The starting design was a nanobody modelled against a DUF1659 domain-containing protein from Lactobacillus, with its CDR2 loop lying along a target strand and its CDR3 loop spread over a neighbouring helix.

Target sequence: MAFEKLSQSVQFNYVNEGKYGKNGKTREYKNVKFDAGADQLLTVGGALSNLMGDELGKATLITKHAIKKD

Starting nanobody: QVQLVESGGGLVQPGGSLRLSCAASGSDFSNSIMGWYRQAPGKQRELVAHIVGDLMILYADSVKGRFTISRDNAKNTVYLQMNSLKPEDTAVYYCNEIQLPFGPGSYSGSGSKNSWGQGTQVTVSS

Backbone model:
């Protein structure tokens, strides 16, 4: 493989214009397991939405790779 | 009928350490978000840390490098190790558990259930 995963994080952006303004509130989880599924992550993001009363606007997975020579 | 009981709070000098515990009963611990929140007088309750199964961990910027969240699944207990404590850390600390939903998926949070403990006081003062 030319790419090797080094780390992974997920950002959840929550919408509540009265509380956070137009850009919302972003919460970032680090050290996300490399085999984490999108459904799994969105289920967590939705559960946090329910707790806080804020709508989940978007979720972004960020993965860092090393570029490896053959 | 999840019950959360916090313990380990107290009075400590700046630079000191405390370990908070949250014993959970009635929880599917492996399928939950466990967390610590804190509230100082006159301020809003704020997130300190989350641990989501073995999937991921989040810390508030104000506690990174000083606090460590961990869990013991056999004891259904989550811990918060607090080192290098500052007066600004003075607050009531609450344990929170969010049970993640099963069945037909809804990413809106429908079907999740949350529980709060009664809180434990942490006071950092010389």
């Amino acid at each position: 493989m030319a790419f090797e995963k080094l780390s992974q994080s997920v950002q959840f952006n929550y919408v509540n214009e009265g509380k956070y303004g137009k850009n919302g509130k972003t919460r970032e989880y680090k050290n996300v397991k490399f085999d984490a599924g999108a459904d799994q992550l969105l289920t967590v993001g939705g559960a946090l939405s329910n707790l806080m009363g804020d709508e989940l606007g978007k979720a972004t997975l960020i993965t860092k790779h090393a570029i490896k020579k053959d | 009928q999840v019950q959360l009981v916090e313990s380990g709070g107290g009075l400590v000098q700046p630079g000191g350490s405390l370990r908070l515990s949250c014993a959970a009963s009635g929880s599917d611990f492996s399928n939950s978000i466990m967390g610590w929140y804190r509230q100082a007088p006159g301020k809003q309750r704020e997130l300190v840390a989350h641990i989501v199964g073995d999937l991921m961990i989040l810390y508030a910027d104000s506690v990174k490098g000083r606090f460590t969240i961990s869990r013991d699944n056999a004891k259904n207990t989550v811990y918060l190790q607090m080192n290098s404590l500052k007066p600004e850390d003075t607050a009531v600390y609450y344990c929170n558990e969010i049970q993640l939903p099963f069945g037909p998926g809804s990413y809106s949070g429908s079907g999740s259930k949350n529980s709060w403990g009664q809180g434990t006081q942490v006071t950092v003062s010389s």

Residues are numbered sequentially along each chain, without an antibody scheme, and belong to the binder unless marked as the target's. All structures and outcomes here were computed, by predicting each complex and assessing its interface, and none was measured.

In CDR2, L55 and I57 made backbone hydrogen bonds to target K33 and K30, D54 formed a salt bridge with target K33, and L58 lay against target R27 and Y29. M56 reached into a hydrophobic cluster of target V10, F12, Y29, V32, L41 and V44. Along the helix, Y107 met target D39 and L42, while I98, N114 and W116 gathered around target L51. This design was the first reference, the best so far, on which each trial was built and against which it was judged.

Trial 1 combined I98→V and L100→F, and predicted binding was essentially unchanged. The shorter valine still touched target L51. The phenylalanine kept leucine's contacts with target T43 and V44 and added target A47, but P101 lost target T43. This helix face seemed to accept hydrophobic side chains of several sizes. The reference stayed.

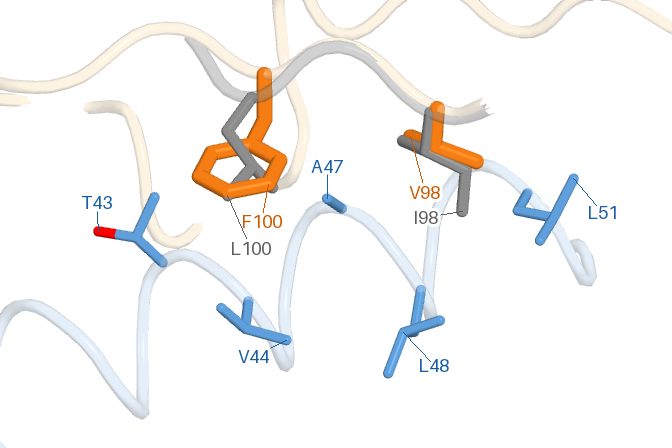
L100→F and I98→V beside target T43, V44, A47 and L51, with old side chains gray, new ones orange and target residues blue. Here and below, any dashes link polar atoms that lie close in one sampled model; the text goes by what most predictions agree on, which may be fewer bonds.

Trial 2, I33→P with M56→R, scored far below the reference. The variant could not be placed confidently, leaving only the old contacts as evidence. I33, in CDR1, had covered target V44 and L48, and M56 had occupied the hydrophobic cluster. Burying arginine's charge there would probably be costly, and proline may also have distorted CDR1.

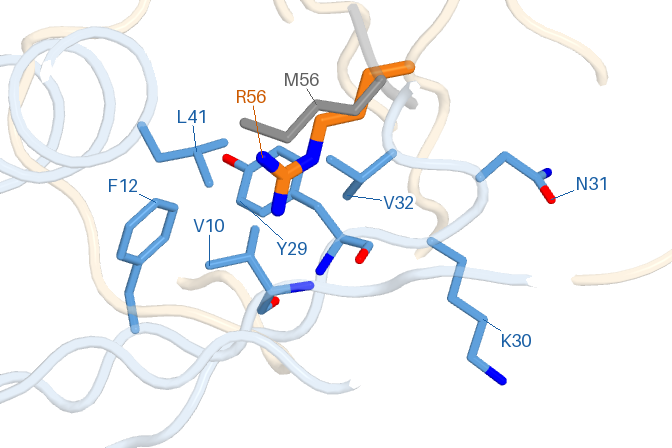
M56→R, laid onto the earlier design's pose, among target V10, F12, Y29, V32 and L41.

With L55→I and Y107→V, trial 3 scored about level with the reference and was not kept. Isoleucine preserved the backbone bond to target K33 and added one to target V32. Valine retained target L42 but gave up tyrosine's hydrogen bond to target D39. Elsewhere, M56 lost target F12 and S112 lost its bond to target N50, so gains and losses may have cancelled.

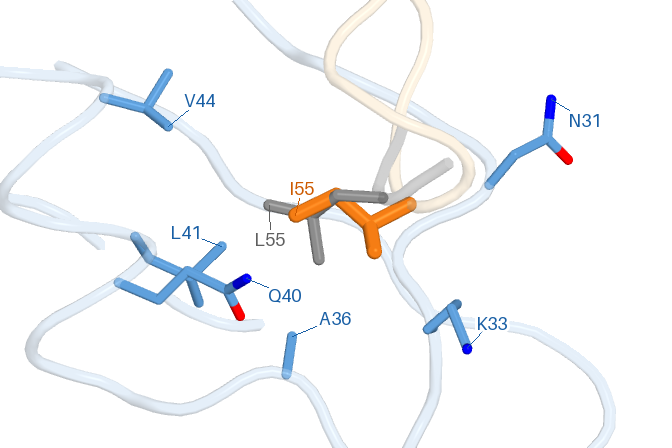
L55→I near target K33, A36 and Q40.

In trial 4, M56→L and Y107→N were predicted to weaken binding. No reliable pose emerged. Branched leucine may fit the hydrophobic cluster less well than long, flexible methionine, and asparagine offers less surface than tyrosine to target D39 and L42. Either could have been responsible.

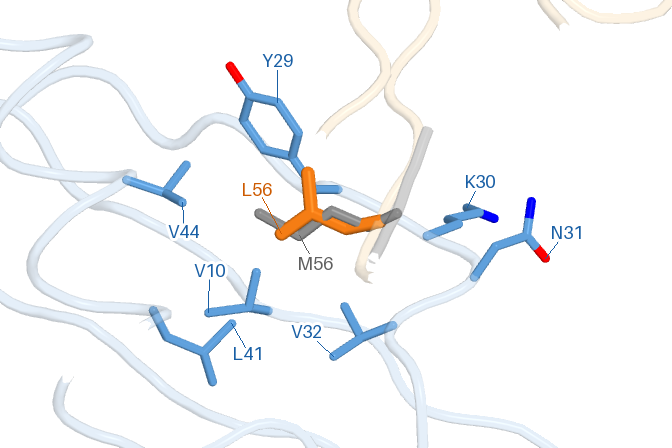
M56→L among target V10, Y29, V32, L41 and V44.

Trial 5 introduced N96→W and Y107→F, and predicted binding was weaker. The new contacts were again uncertain. N96 had only grazed target L51, and there may have been no room for tryptophan. Phenylalanine kept the ring at 107 but lacked the hydroxyl suited to bonding with target D39.

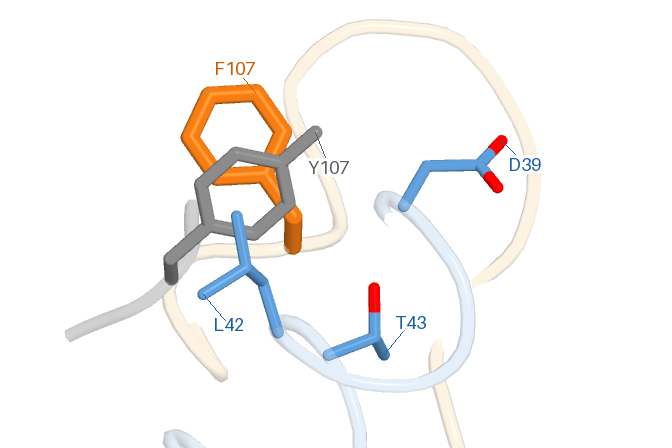
Y107→F beside target D39, L42 and T43.

Trial 6 paired L58→F with F102→Y, and the modelled interface improved. F58 lay against target R27 and Y29, as leucine had, while position 102 made no steady contact before or after. A flat aromatic ring suits both arginine's guanidinium group and another ring, making F58 the likelier contributor, although the swaps were not tested apart. Both entered the new reference.

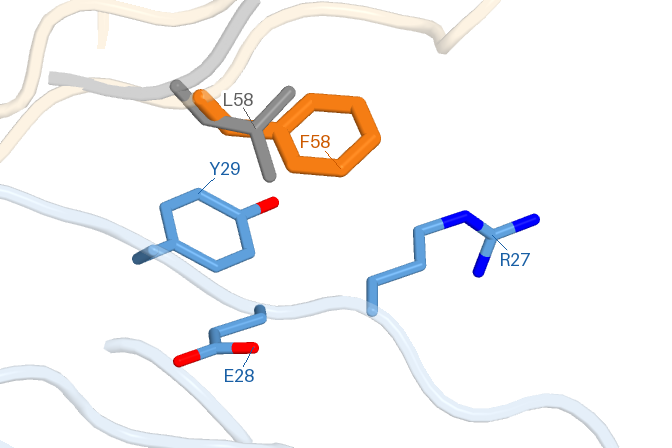
L58→F beside target R27, E28 and Y29.

After D54→N and F58→D in trial 7, the modelled interface deteriorated sharply. N54 still touched target K33 but had no negative charge to offer it. D58 kept target Y29 and lost target R27, while H50 and M56 also shed packing contacts. Aspartate might seem a natural partner for arginine, but here it apparently could not replace a broad ring.

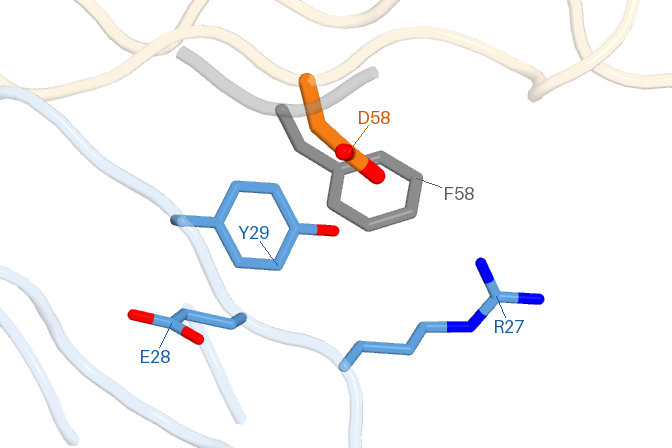
F58→D beside target R27, E28 and Y29.

Trial 8 changed the same positions, with D54→E and F58→V, and scored far below the reference. Glutamate preserved the charge yet lost steady contact with target K33, and the short valine reached target Y29 but not target R27. The backbone bond from L55 to target K33 also disappeared. New contacts with target L48 and L51 evidently did not compensate for a looser hold on the strand.

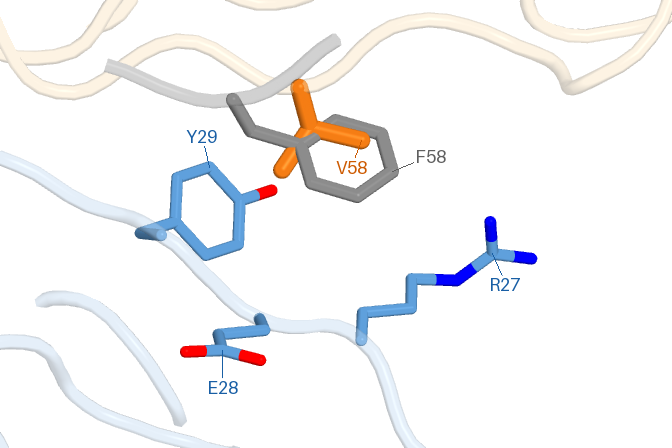
F58→V next to target R27, E28 and Y29.

Y107→H and G109→R, in trial 9, were predicted to diminish binding. Histidine stayed against target D39 and added target T43. Arginine kept glycine's backbone bond to target N50 and also touched target G46. These contacts do not explain the decline, though the loop may have depended on glycine's flexibility.

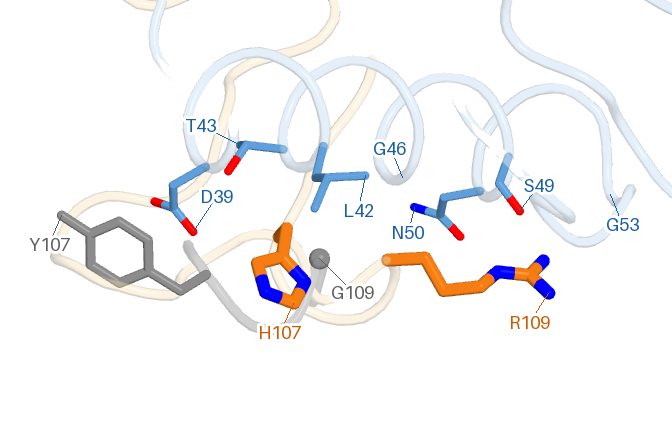
Y107→H and G109→R along target D39, T43, G46 and N50.

Trial 10 joined I33→P to V52→L and scored below the reference. Proline gave up isoleucine's contacts with target V44 and L48, while the larger leucine merely retained target V44. Nearby, L55 traded its backbone bond to target K33 for one to target N31, and M56 lost target V10. Uncovering hydrophobic surface plausibly outweighed the added contacts of Y37 and N96 with target L51.

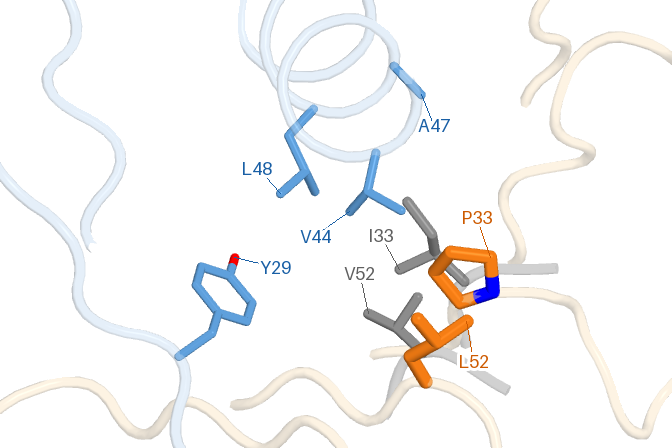
V52→L and I33→P near target Y29, V44, A47 and L48.

With F58→L and S112→V in trial 11, predicted binding was much weaker. Leucine held target Y29 but lost target R27. Valine still touched target A47 but, lacking serine's hydroxyl, made no hydrogen bond to target N50, and N114 slipped off target L51. Losses on both strand and helix may account for the size of the drop.

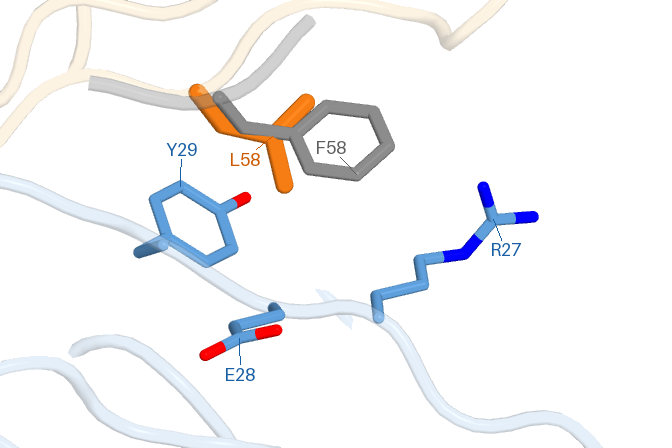
F58→L beside target R27, E28 and Y29.

Trial 12, F58→I with I98→E, was predicted to weaken binding greatly. There was no trustworthy pose to inspect. One swap removed the ring from target R27 and Y29, and the other put a carboxylate where isoleucine had met target L51. A leucine side chain cannot repay a charged group for lost water, so both swaps were plausible liabilities.

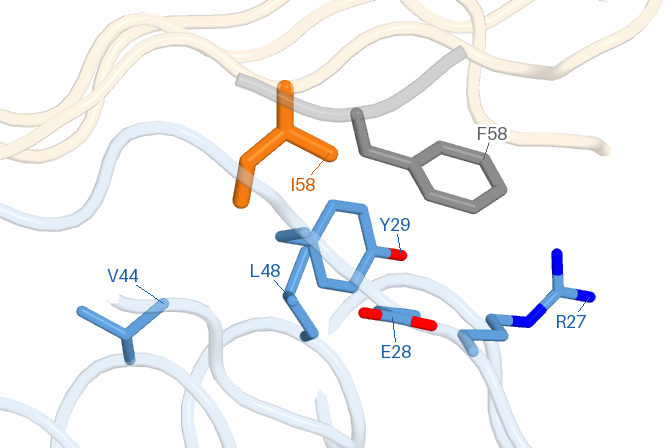
F58→I with target R27, E28, Y29, V44 and L48.

Trial 13 made the swaps F58→L and L100→I, and the modelled interface deteriorated. This time L58 touched target R27, E28 and Y29. Position 100 shifted from target V44 to target T43, while P101 lost target T43 and D54 no longer rested on target K33. Reaching the same neighbours as a ring need not mean fitting them as well, although the other losses may also have mattered.

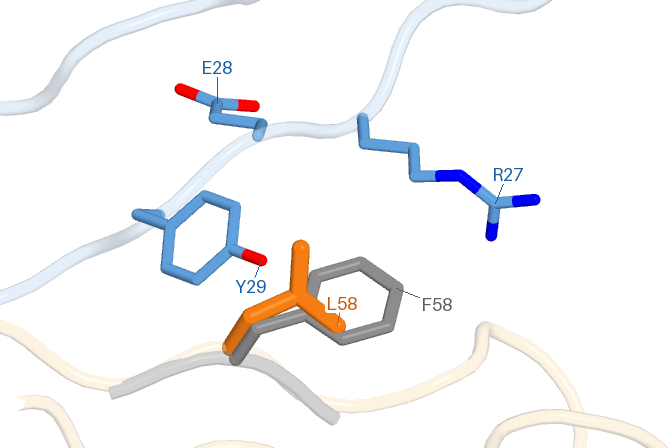
F58→L alongside target R27, E28 and Y29.

F58→Q and Y107→D left trial 14 scoring far below the reference. The model gave no dependable placement. Both swaps replaced aromatic surface with polar groups, and an aspartate at 107 might also have been repelled by target D39, which the tyrosine had touched.

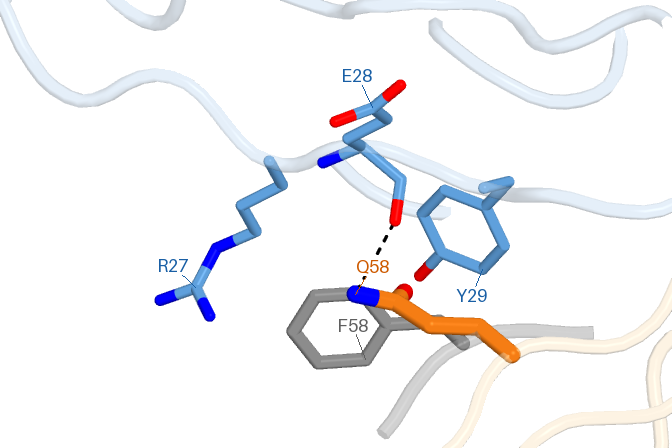
F58→Q near target R27, E28 and Y29.

In trial 15, I57→F and P101→N were predicted to boost binding. F57 kept the backbone bond to target K30 and now also lay against target K30 and N31, adding packing to the strand pairing. N101 only brushed target T43, where proline had rested, but Y102 gained target Q40 and T43, and S106 gained target T43. Removing proline may have let CDR3 settle onto the helix. Either swap could have driven the gain, and both were carried forward.

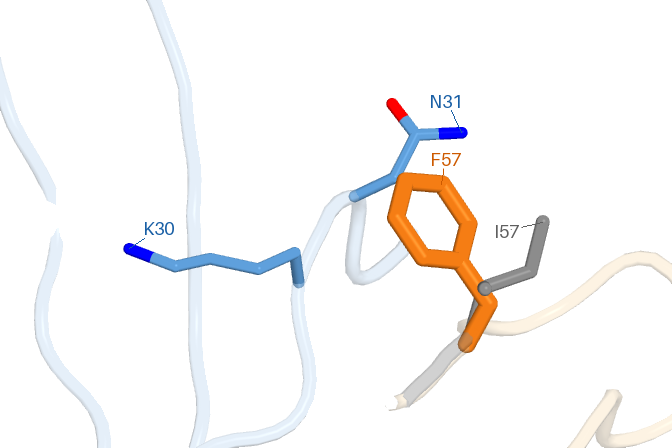
I57→F beside target K30 and N31.

Trial 16 combined L55→I with N114→V and scored below this new reference. Valine touched target L51 as asparagine had. Isoleucine lost target A36 and Q40, and its backbone bond moved from target K33 to target N31. M56 also withdrew from target F12, L41 and V44, suggesting a less deeply seated CDR2, though the swap at 114 could share the blame.

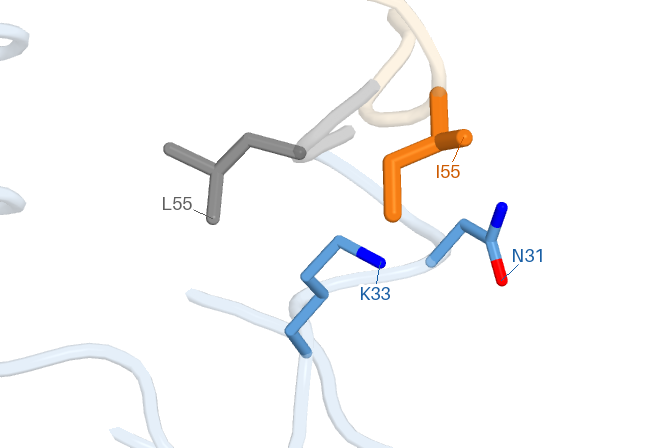
L55→I near target N31 and K33, with the old binder laid onto the new pose.

Trial 17 paired L55→I with S108→A, and predicted binding hardly changed, so the reference stood. Alanine, like serine, only skimmed target G46 and N50. I55 touched target N31 and K33 without the old backbone bond, and M56 lost target V10, F12 and V44. That such losses were tolerated cautions against attributing the previous result to isoleucine alone.

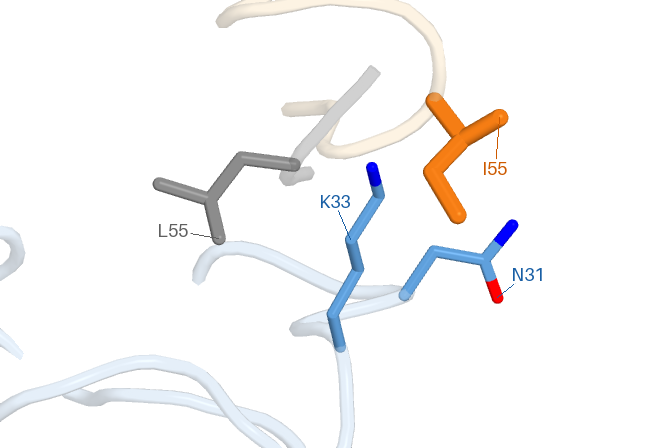
L55→I beside target N31 and K33, with the old binder superimposed on the new pose.

With F58→N and N96→S in trial 18, the modelled interface deteriorated markedly. Asparagine kept target Y29 but lost target R27, and serine gave up a marginal contact with target L51. F57 no longer packed against target K30, M56 lost target L41, and S112 lost its bond to target N50. K64 also approached the like-charged target K30. Removing the ring may have unsettled the interface well beyond position 58.

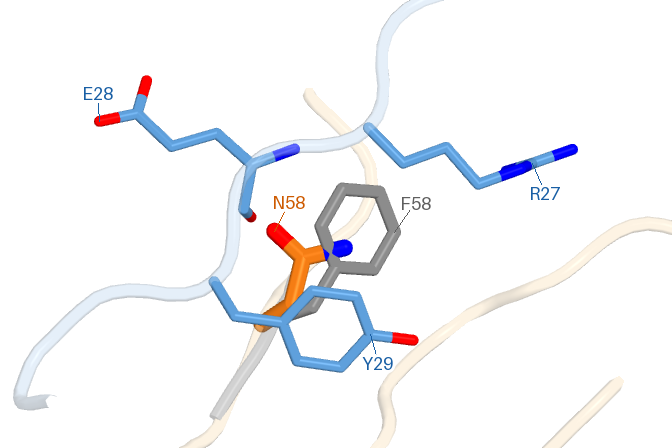
F58→N beside target R27, E28 and Y29.

Trial 19 introduced L55→S and S106→H, and predicted binding was stronger. Serine stayed against target K33 and moved its backbone bond to target N31, giving up target A36 and Q40. Histidine lost serine's hydrogen bond to target T43 and scarcely reached it. I33 lost target V44, and M56 lost target V10 and F12. These contacts do not explain the gain, although a small polar residue may suit the polar loop beside position 55. Both swaps were kept.

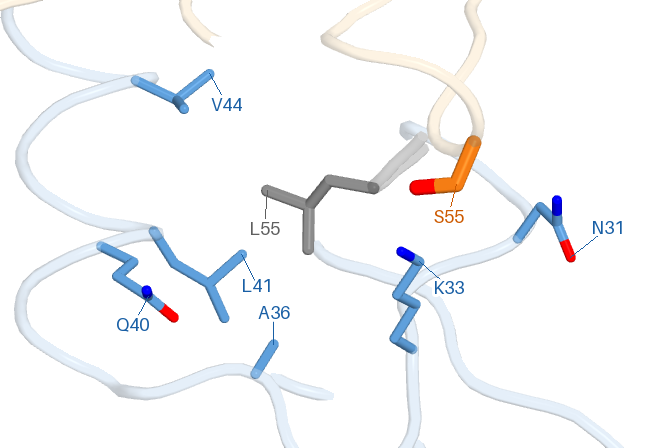
L55→S near target N31, K33, A36 and Q40.

That design was the best overall, scoring far above the start with a confidently predicted interface. It carried L55→S, I57→F, L58→F, P101→N, F102→Y and S106→H.

Final nanobody: QVQLVESGGGLVQPGGSLRLSCAASGSDFSNSIMGWYRQAPGKQRELVAHIVGDSMFFYADSVKGRFTISRDNAKNTVYLQMNSLKPEDTAVYYCNEIQLNYGPGHYSGSGSKNSWGQGTQVTVSS

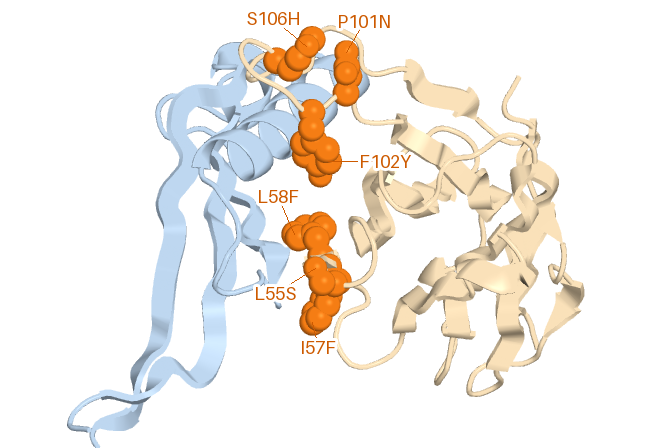
The final complex, with the target pale blue, the binder pale orange and side chains that differ from the start as orange spheres.

Against this target, the predictions favored a CDR2 that paired its backbone with the target strand and covered it with aromatic side chains. The most consistent preference was for phenylalanine at 58, against target R27 and Y29: every variant that replaced it scored lower, though each carried a second swap. The favored design also had a ring at 57 over target K30 and N31, flexible methionine at 56 in the hydrophobic cluster, aspartate at 54 opposite target K33, and H50 bonded to target Y29. Position 55 did not need a large side chain.

Along the helix, the predictions favored hydrophobic cover for target V44, A47, L48 and L51, supplied by I33, V52, I98, L100 and W116. Around that patch, Y102 met target Q40 and T43, the backbone at 108 and 109 bonded to target N50, and position 107 accepted tyrosine or, in one pairing, valine. The changes to avoid, as far as paired swaps could show, were loss of the ring at 58, charge at the hydrophobic positions 56 and 98, and proline at 33.